# Recognition of an insect glucan-binding domain by a nanobody

A single glutamate stands out at this site, the only acidic residue on a surface of largely nonpolar β-strands and their adjoining loops. The surface belongs to the CBM39 domain of the β-1,3-glucan-binding protein of Hyphantria cunea, and the binder modelled against it was a nanobody (VHH).

Target sequence: YQVPQVTVQALKPRGFKASIPDSPSVSLFVFQGNINRAISKSDIGTISGEILKAKDGRWTFEDPNVELKVGDVVNYYVVVVSNRGGYIKDNLSFTVSALED

Starting nanobody: EVQLLESGGGEVQPGGSLRLSCAASGFTFSDSNMSWYRQAPGKQREWVSTISYSGITTYAESVKGRFTISRDNAKNTLYLQMSSLRAEDTAVYYCAKHKSGSWADIFEDEGGAYWGQGTLVTVKP

All structures and outcomes here were computed, and none was tested by experiment. A script chose the replacements, and each variant was built on and compared with the current lead, the best design up to that point. Residues are numbered sequentially along each chain, without an antibody numbering scheme.

In the starting model, the nanobody's CDR3 laid Trp103 and Phe107 across the target's strands and reached its loop at Lys41 and Ser42. CDR2 lay beside the target's Leu28, Glu50 and Leu52, while the framework residues Trp47 and Glu61 met the target's Gly85 and Asn83, respectively.

## 1. Y59T

With Y59T in CDR2, the modelled interface deteriorated. Tyr59 had only grazed the target's Ser82 and Asn83, and threonine made no lasting contact. Binder serines gained hydrogen bonds to the target's Glu50 and Ser42, but Trp47 left the target's Gly85, and Glu61 lost its packing and backbone hydrogen bond with the target's Asn83. The β-branched threonine may have disturbed this framework edge. The starting design remained the current lead.

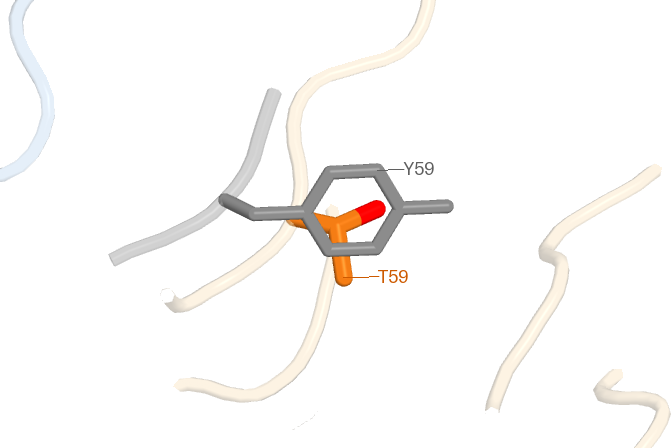
Y59T is shown with the old side chain gray and the new one orange; target residues, blue in close-ups, are too distant to appear here. Each close-up shows one of several predicted models, with close polar atoms joined by dashes; the description keeps to bonds found in a majority of the models.

## 2. I56Y

The modelled interface deteriorated sharply after I56Y, also in CDR2. Ile56 had rested against the target's Leu28, Glu50 and Leu52, whereas the variant could not be placed reliably on the target. A long, rigid ring was probably too much for a space that suited a compact aliphatic group, and the replacement was dropped.

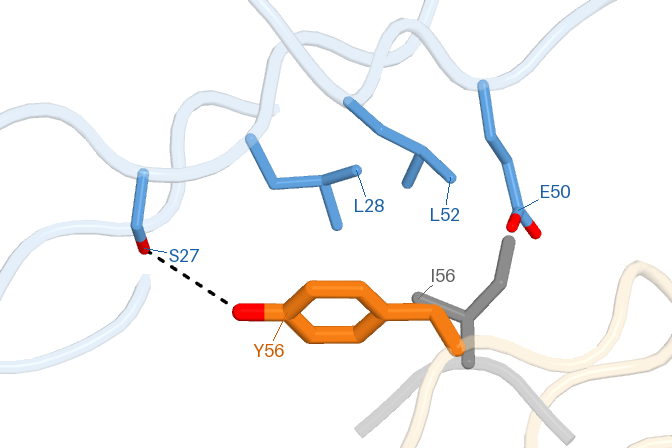
I56Y is shown with the target's Ser27, Leu28, Glu50 and Leu52.

## 3. T58V

The CDR2 replacement T58V improved the modelled interface. Valine lay against the target's Leu28 and Val81, just as threonine had. The two side chains have nearly the same shape, so exchanging a hydroxyl for a methyl plausibly gave a better match to these nonpolar neighbours without any need to repack. This variant became the current lead.

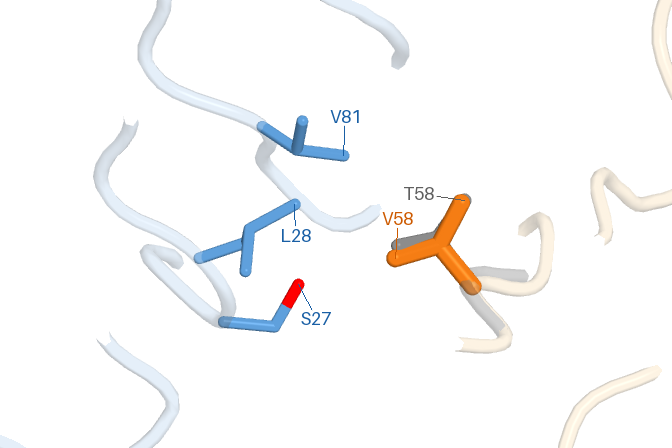
T58V is shown beside the target's Ser27, Leu28 and Val81.

## 4. S32A

S32A, in CDR1, left the modelled interface essentially unchanged. Neither serine nor alanine held a contact with the target, so the hydroxyl had no partner there to lose. The binder's Trp47 gained packing against the target's Arg84 without evident benefit, and Ser32 was retained.

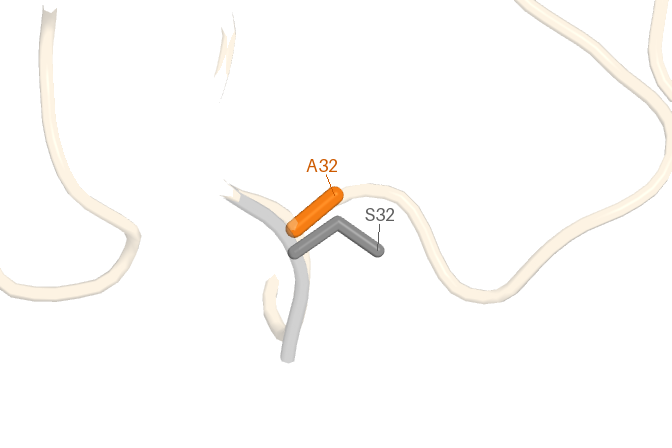
S32A is shown with no target residue near enough to draw.

## 5. E108Q

When E108Q was made in CDR3, the modelled interface held steady. Glu108 had formed a salt bridge with the target's Lys41 and leaned on both that lysine and Ile88. Glutamine lost the isoleucine contact but still lay against the lysine and hydrogen-bonded to it. A neutral partner apparently served about as well, as often happens where water competes for surface charges. The current lead kept Glu108.

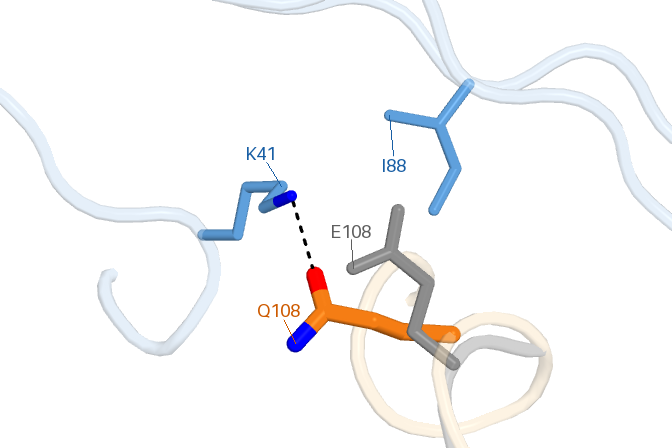
E108Q is shown with the target's Lys41 and Ile88.

## 6. W103Y

W103Y exchanged one aromatic residue for another in CDR3, and the modelled interface deteriorated greatly. In the current lead, Trp103 covered the target's Leu28, Val30, Glu50, Val79 and Val81 and donated a hydrogen bond to the glutamate. Tyrosine kept such a bond and added a backbone hydrogen bond to the target's Gln32, but no longer reached Leu28 or Val81.

Although the binder's Phe107 gained contact with the target's Val79, Val58 lost the target's Leu28, and the framework lost its packing on the target's Gly85 and its backbone bond to Asn83. The broad indole seems to have spanned the nonpolar patch in a way that a single ring could not. Trp103 stayed.

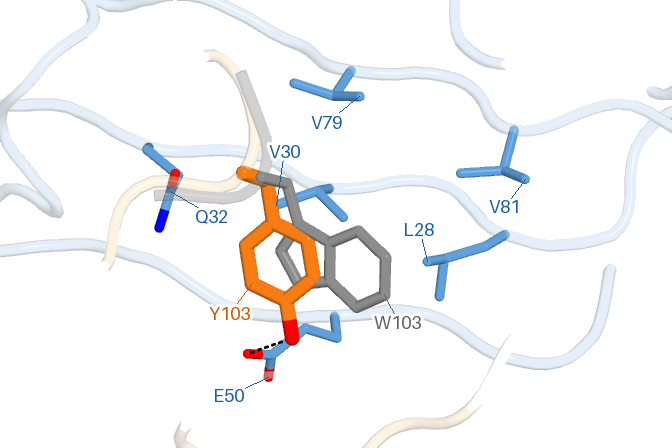
W103Y is shown among the target's Leu28, Val30, Gln32, Glu50, Val79 and Val81.

## 7. Y53F/S100N

The pair Y53F/S100N, in CDR2 and CDR3 respectively, made no appreciable difference to the modelled interface. Tyr53 had brushed the target's Ile44, and phenylalanine had no persistent contact. Asn100 settled against the target's Ser42, which serine had only skimmed. Both replacements may have been neutral, or small effects may have cancelled. Neither was carried forward.

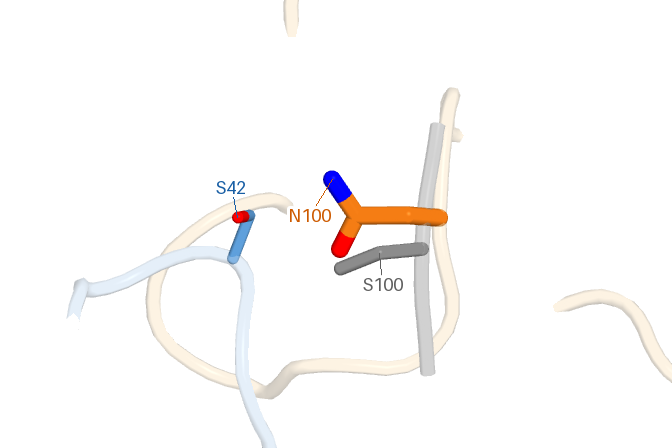
S100N is shown next to the target's Ser42.

## 8. Y59N

The modelled interface was much the same with Y59N in CDR2. Asparagine, like tyrosine, made only glancing contact with the target's Asn83. The framework contacts lost with threonine survived, and the binder's Trp47 also reached the target's Arg84. The earlier deterioration therefore probably reflected something particular to threonine more than the missing ring. The current lead was unchanged.

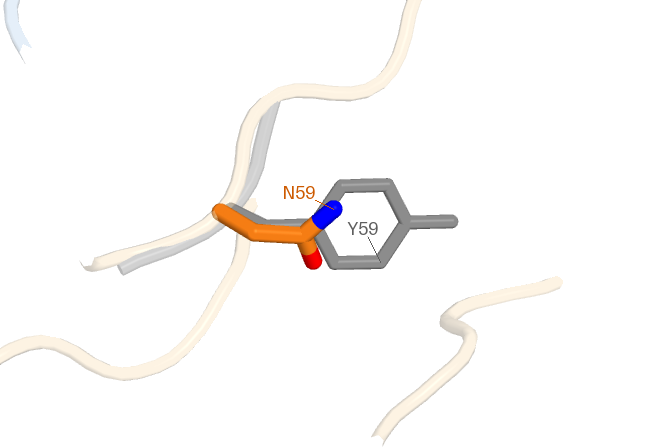
Y59N is shown without target residues, none being close enough.

## 9. S100L

With S100L in CDR3, the modelled interface probably deteriorated. Leucine pressed against the target's Ser42 more fully than serine had, but the binder's Ser102 lost its own packing there, while Trp47 gained the target's Arg84. Trading one neighbour of a small polar residue for another offered no clear explanation for a decline. The variant was set aside.

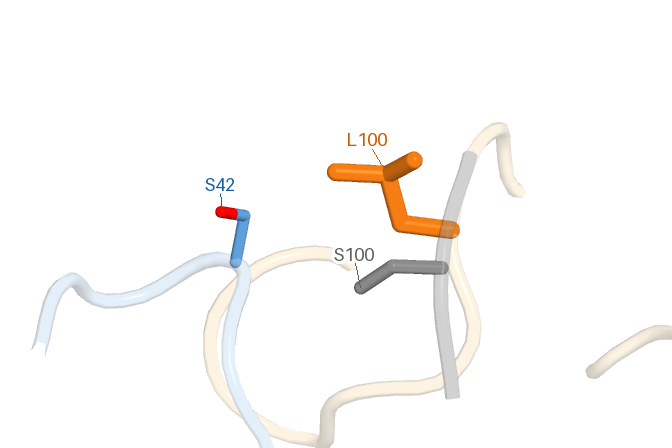
S100L is shown with the target's Ser42.

## 10. D105T

The CDR3 replacement D105T caused the modelled interface to deteriorate. Threonine lay against the target's Ser42 as aspartate had, and the binder's Trp47 again picked up the target's Arg84. However, the binder's Trp103 lost its hydrogen bond to the target's Glu50. Aspartate often stabilizes turns, and here it may have helped the loop present the tryptophan. Asp105 was kept.

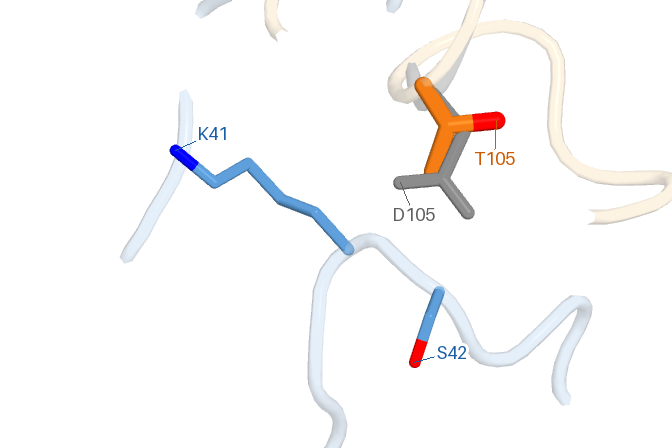
D105T is shown beside the target's Lys41 and Ser42.

## 11. D105H

D105H put a ring at the same position, and the modelled interface again deteriorated. Histidine preserved the contact with the target's Ser42, and Trp47 gained the same contact as before. The bond from Trp103 to the target's Glu50 disappeared once more, and the binder's Ala104 came away from the target's Tyr77. Similar losses from such different replacements suggested that aspartate supported the shape of CDR3, and it remained in the current lead.

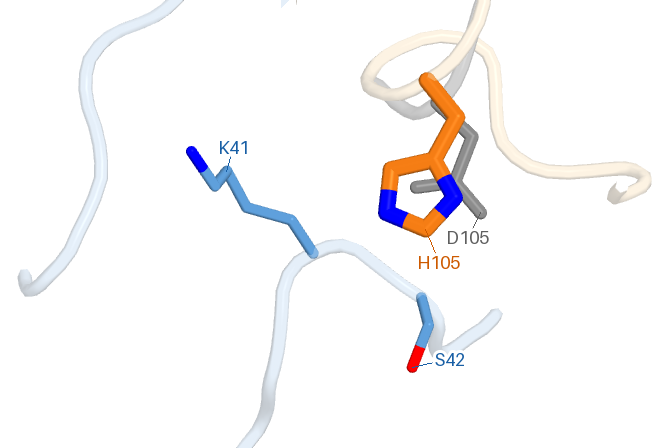
D105H is shown with the target's Lys41 and Ser42.

## 12. F107M

The modelled interface deteriorated when F107M was introduced in CDR3. Phe107 had lain over the target's Val81, Gly85 and Gly86, and methionine gave up Gly85 while reaching Ile88. Glycines leave the backbone exposed, and a flat ring probably covered that surface better than a flexible chain could. The replacement was not kept.

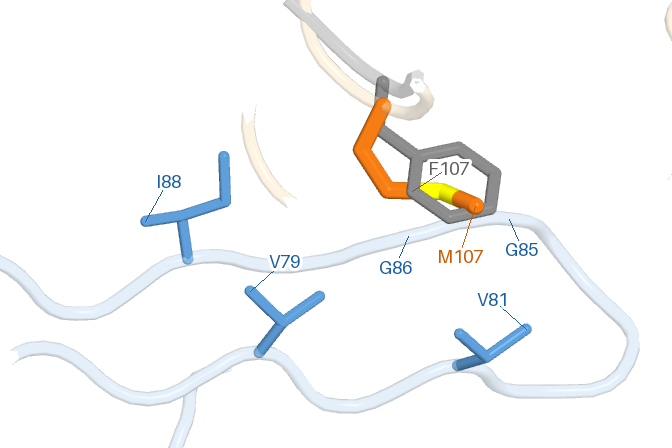
F107M is shown against the target's Val79, Val81, Gly85, Gly86 and Ile88.

## 13. S54R

After S54R in CDR2, the modelled interface improved. Ser54 had made no stable contact, whereas arginine formed a salt bridge with the target's Glu50. Its length and positive charge evidently let it reach the carboxylate without displacing existing contacts. The variant, carrying both Arg54 and Val58, became the current lead.

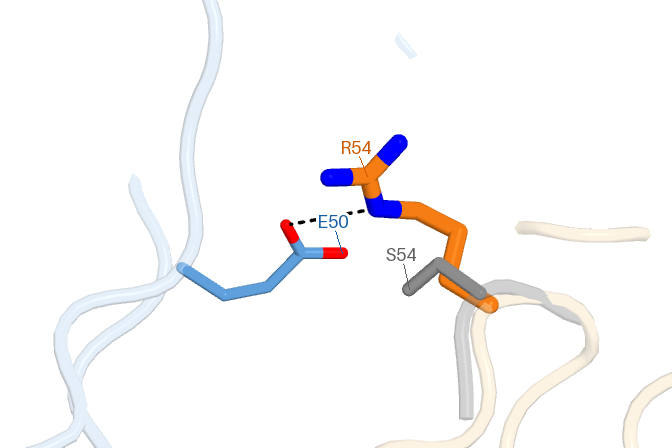
S54R is shown with the target's Glu50.

## 14. V58L/F107S

V58L/F107S altered CDR2 and CDR3 together, and the modelled interface deteriorated severely. Val58 had touched the target's Leu28 and Val81, and Phe107 its Val81, Gly85 and Gly86, but no dependable arrangement of the complex emerged for the variant. Serine removed a large nonpolar surface, and leucine may have crowded a snug position. Their effects could not be separated, and both were discarded.

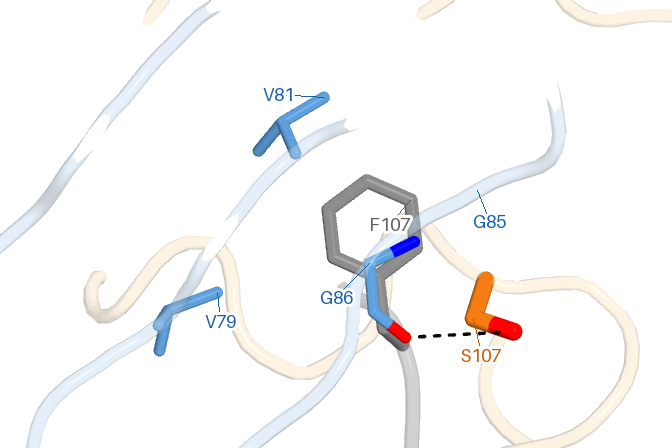
F107S is shown with the target's Val79, Val81, Gly85 and Gly86.

## 15. E108A

Shortening a CDR3 side chain by E108A left the modelled interface about level. Alanine still touched the target's Lys41 but could form no salt bridge, and both it and the binder's Ala104 lost the target's Ile88. In possible compensation, the target's Ser42 gained packing from the binder's Ser100 and a hydrogen bond from Asp105. As with glutamine, the charge appeared dispensable, though the current lead retained it.

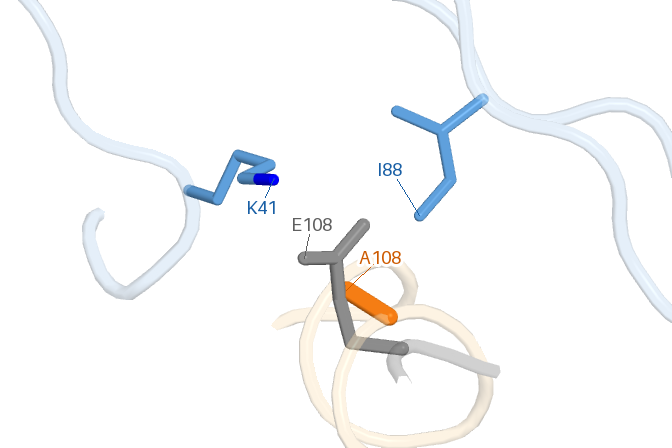
E108A is shown beside the target's Lys41 and Ile88.

## 16. S100L

S100L was made again, now alongside Arg54, and the modelled interface neither improved nor deteriorated noticeably. Leucine once more took over packing against the target's Ser42 from the binder's Ser102. Tyr53 also lost the target's Ile44, and Trp103 its Val81, at no apparent cost. Leucine had brought no advantage in either background and was not adopted.

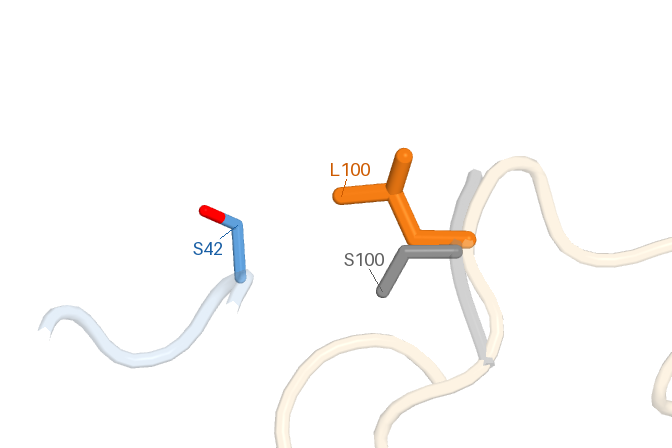
S100L is shown next to the target's Ser42.

## 17. R54Y

The modelled interface probably deteriorated with R54Y in CDR2. Tyrosine lay against the target's Glu50 and hydrogen-bonded to it in place of the salt bridge, while the binder's Trp103 lost its bond to that glutamate. Tyr53 and Ile56 also parted from the target's Ile44 and Leu28, respectively. New contacts from Asp105 to the target's Ser42 and from Phe107 to its Val79 seemingly did not compensate. A flexible cation may have fitted here more easily than a neutral ring, and Arg54 stayed.

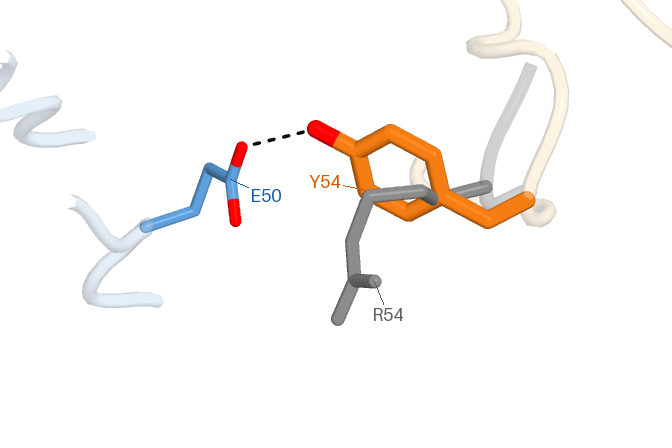
R54Y is shown with the target's Glu50.

## 18. V58T/G101R

V58T/G101R restored the original threonine in CDR2 and placed an arginine in CDR3, and the modelled interface improved slightly. Thr58 kept valine's contacts with the target's Leu28 and Val81. Arg101, like glycine before it, only grazed the target's Ile44, and Trp103 lost its packing against the target's Glu50 while keeping the hydrogen bond. These contacts did not explain the gain, and neither replacement could be credited alone. Both passed into the current lead.

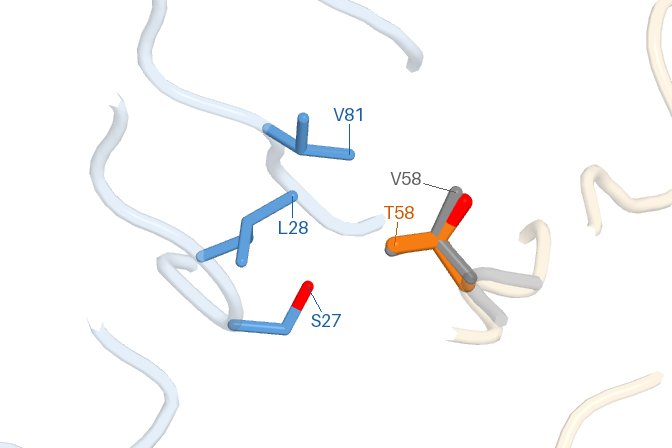
V58T is shown with the target's Ser27, Leu28 and Val81.

## 19. E108W

With E108W in CDR3, the modelled interface deteriorated. Tryptophan left the target's Lys41 and spread over its Val79, Gly86, Tyr87 and Ile88, and the binder's Glu61 gained a salt bridge to the target's Arg84. Meanwhile, Trp103 lost its hydrogen bond to the target's Glu50, and Ala104 and Asp105 came away from the target's Ile88 and Ser42, respectively. Because glutamine and alanine had been tolerated, bulk that unsettled the loop was a likelier cause than the lost charge. The variant was rejected.

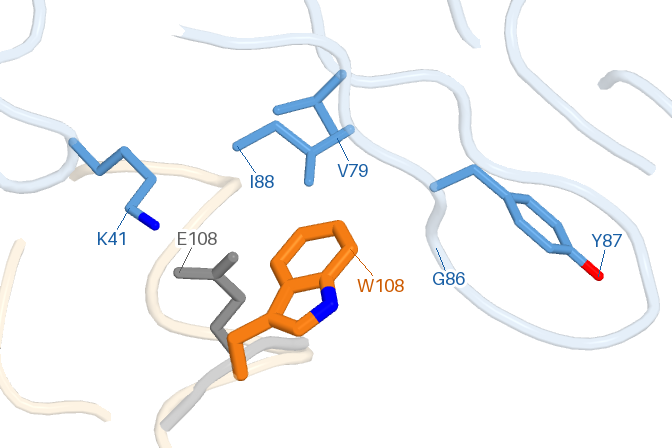
E108W is shown among the target's Lys41, Val79, Gly86, Tyr87 and Ile88.

## The final design

The best design overall was variant 18, which differed from the start by S54R/G101R, position 58 having returned to threonine. Its modelled interface had improved greatly over the starting one, although the prediction was only moderately confident.

Final nanobody: EVQLLESGGGEVQPGGSLRLSCAASGFTFSDSNMSWYRQAPGKQREWVSTISYRGITTYAESVKGRFTISRDNAKNTLYLQMSSLRAEDTAVYYCAKHKSRSWADIFEDEGGAYWGQGTLVTVKP

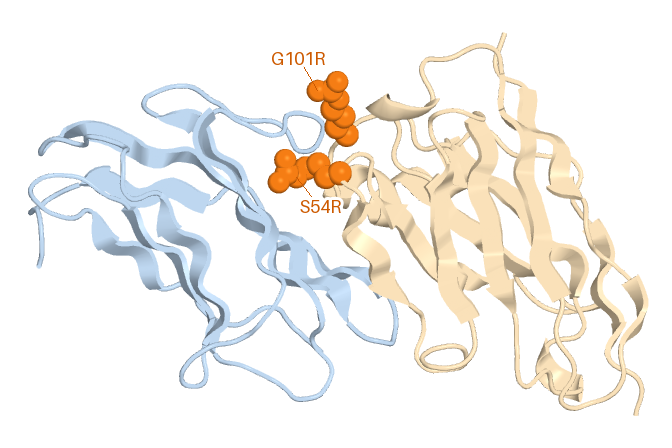
The whole final complex is shown with the target pale blue, the binder pale orange and the side chains that differ from the start as orange spheres.

## What this target wants from a binder

The predictions favored broad aromatic cover of the target's strands, with Trp103 over its Leu28, Val30, Val79 and Val81, and Phe107 over its Val81, Gly85 and Gly86. Beside these, they favored compact β-branched residues in CDR2: isoleucine at 56 and valine or threonine at 58. Valine did better in the only isolated comparison, though the final design carried threonine.

Among polar contacts, the models favored Arg54 opposite the target's Glu50, with the hydrogen bond from Trp103 to that glutamate preserved. They also favored Asp105, possibly as a support for CDR3. The final model kept Ser102 bonded to the target's Lys41 backbone and Tyr77, and Trp47 and Glu61 against the target's Asn83 to Gly85 segment, although these binder positions were never varied. Binder position 108 accepted glutamate, glutamine or alanine, and the contribution of Arg101 remained unresolved.

The predictions disfavored a smaller ring at binder position 103, loss of the ring at 107, bulky aromatics at 56 or 108, threonine at 59, and threonine or histidine at 105. New contacts tended not to improve the modelled interface when they came at the expense of established ones.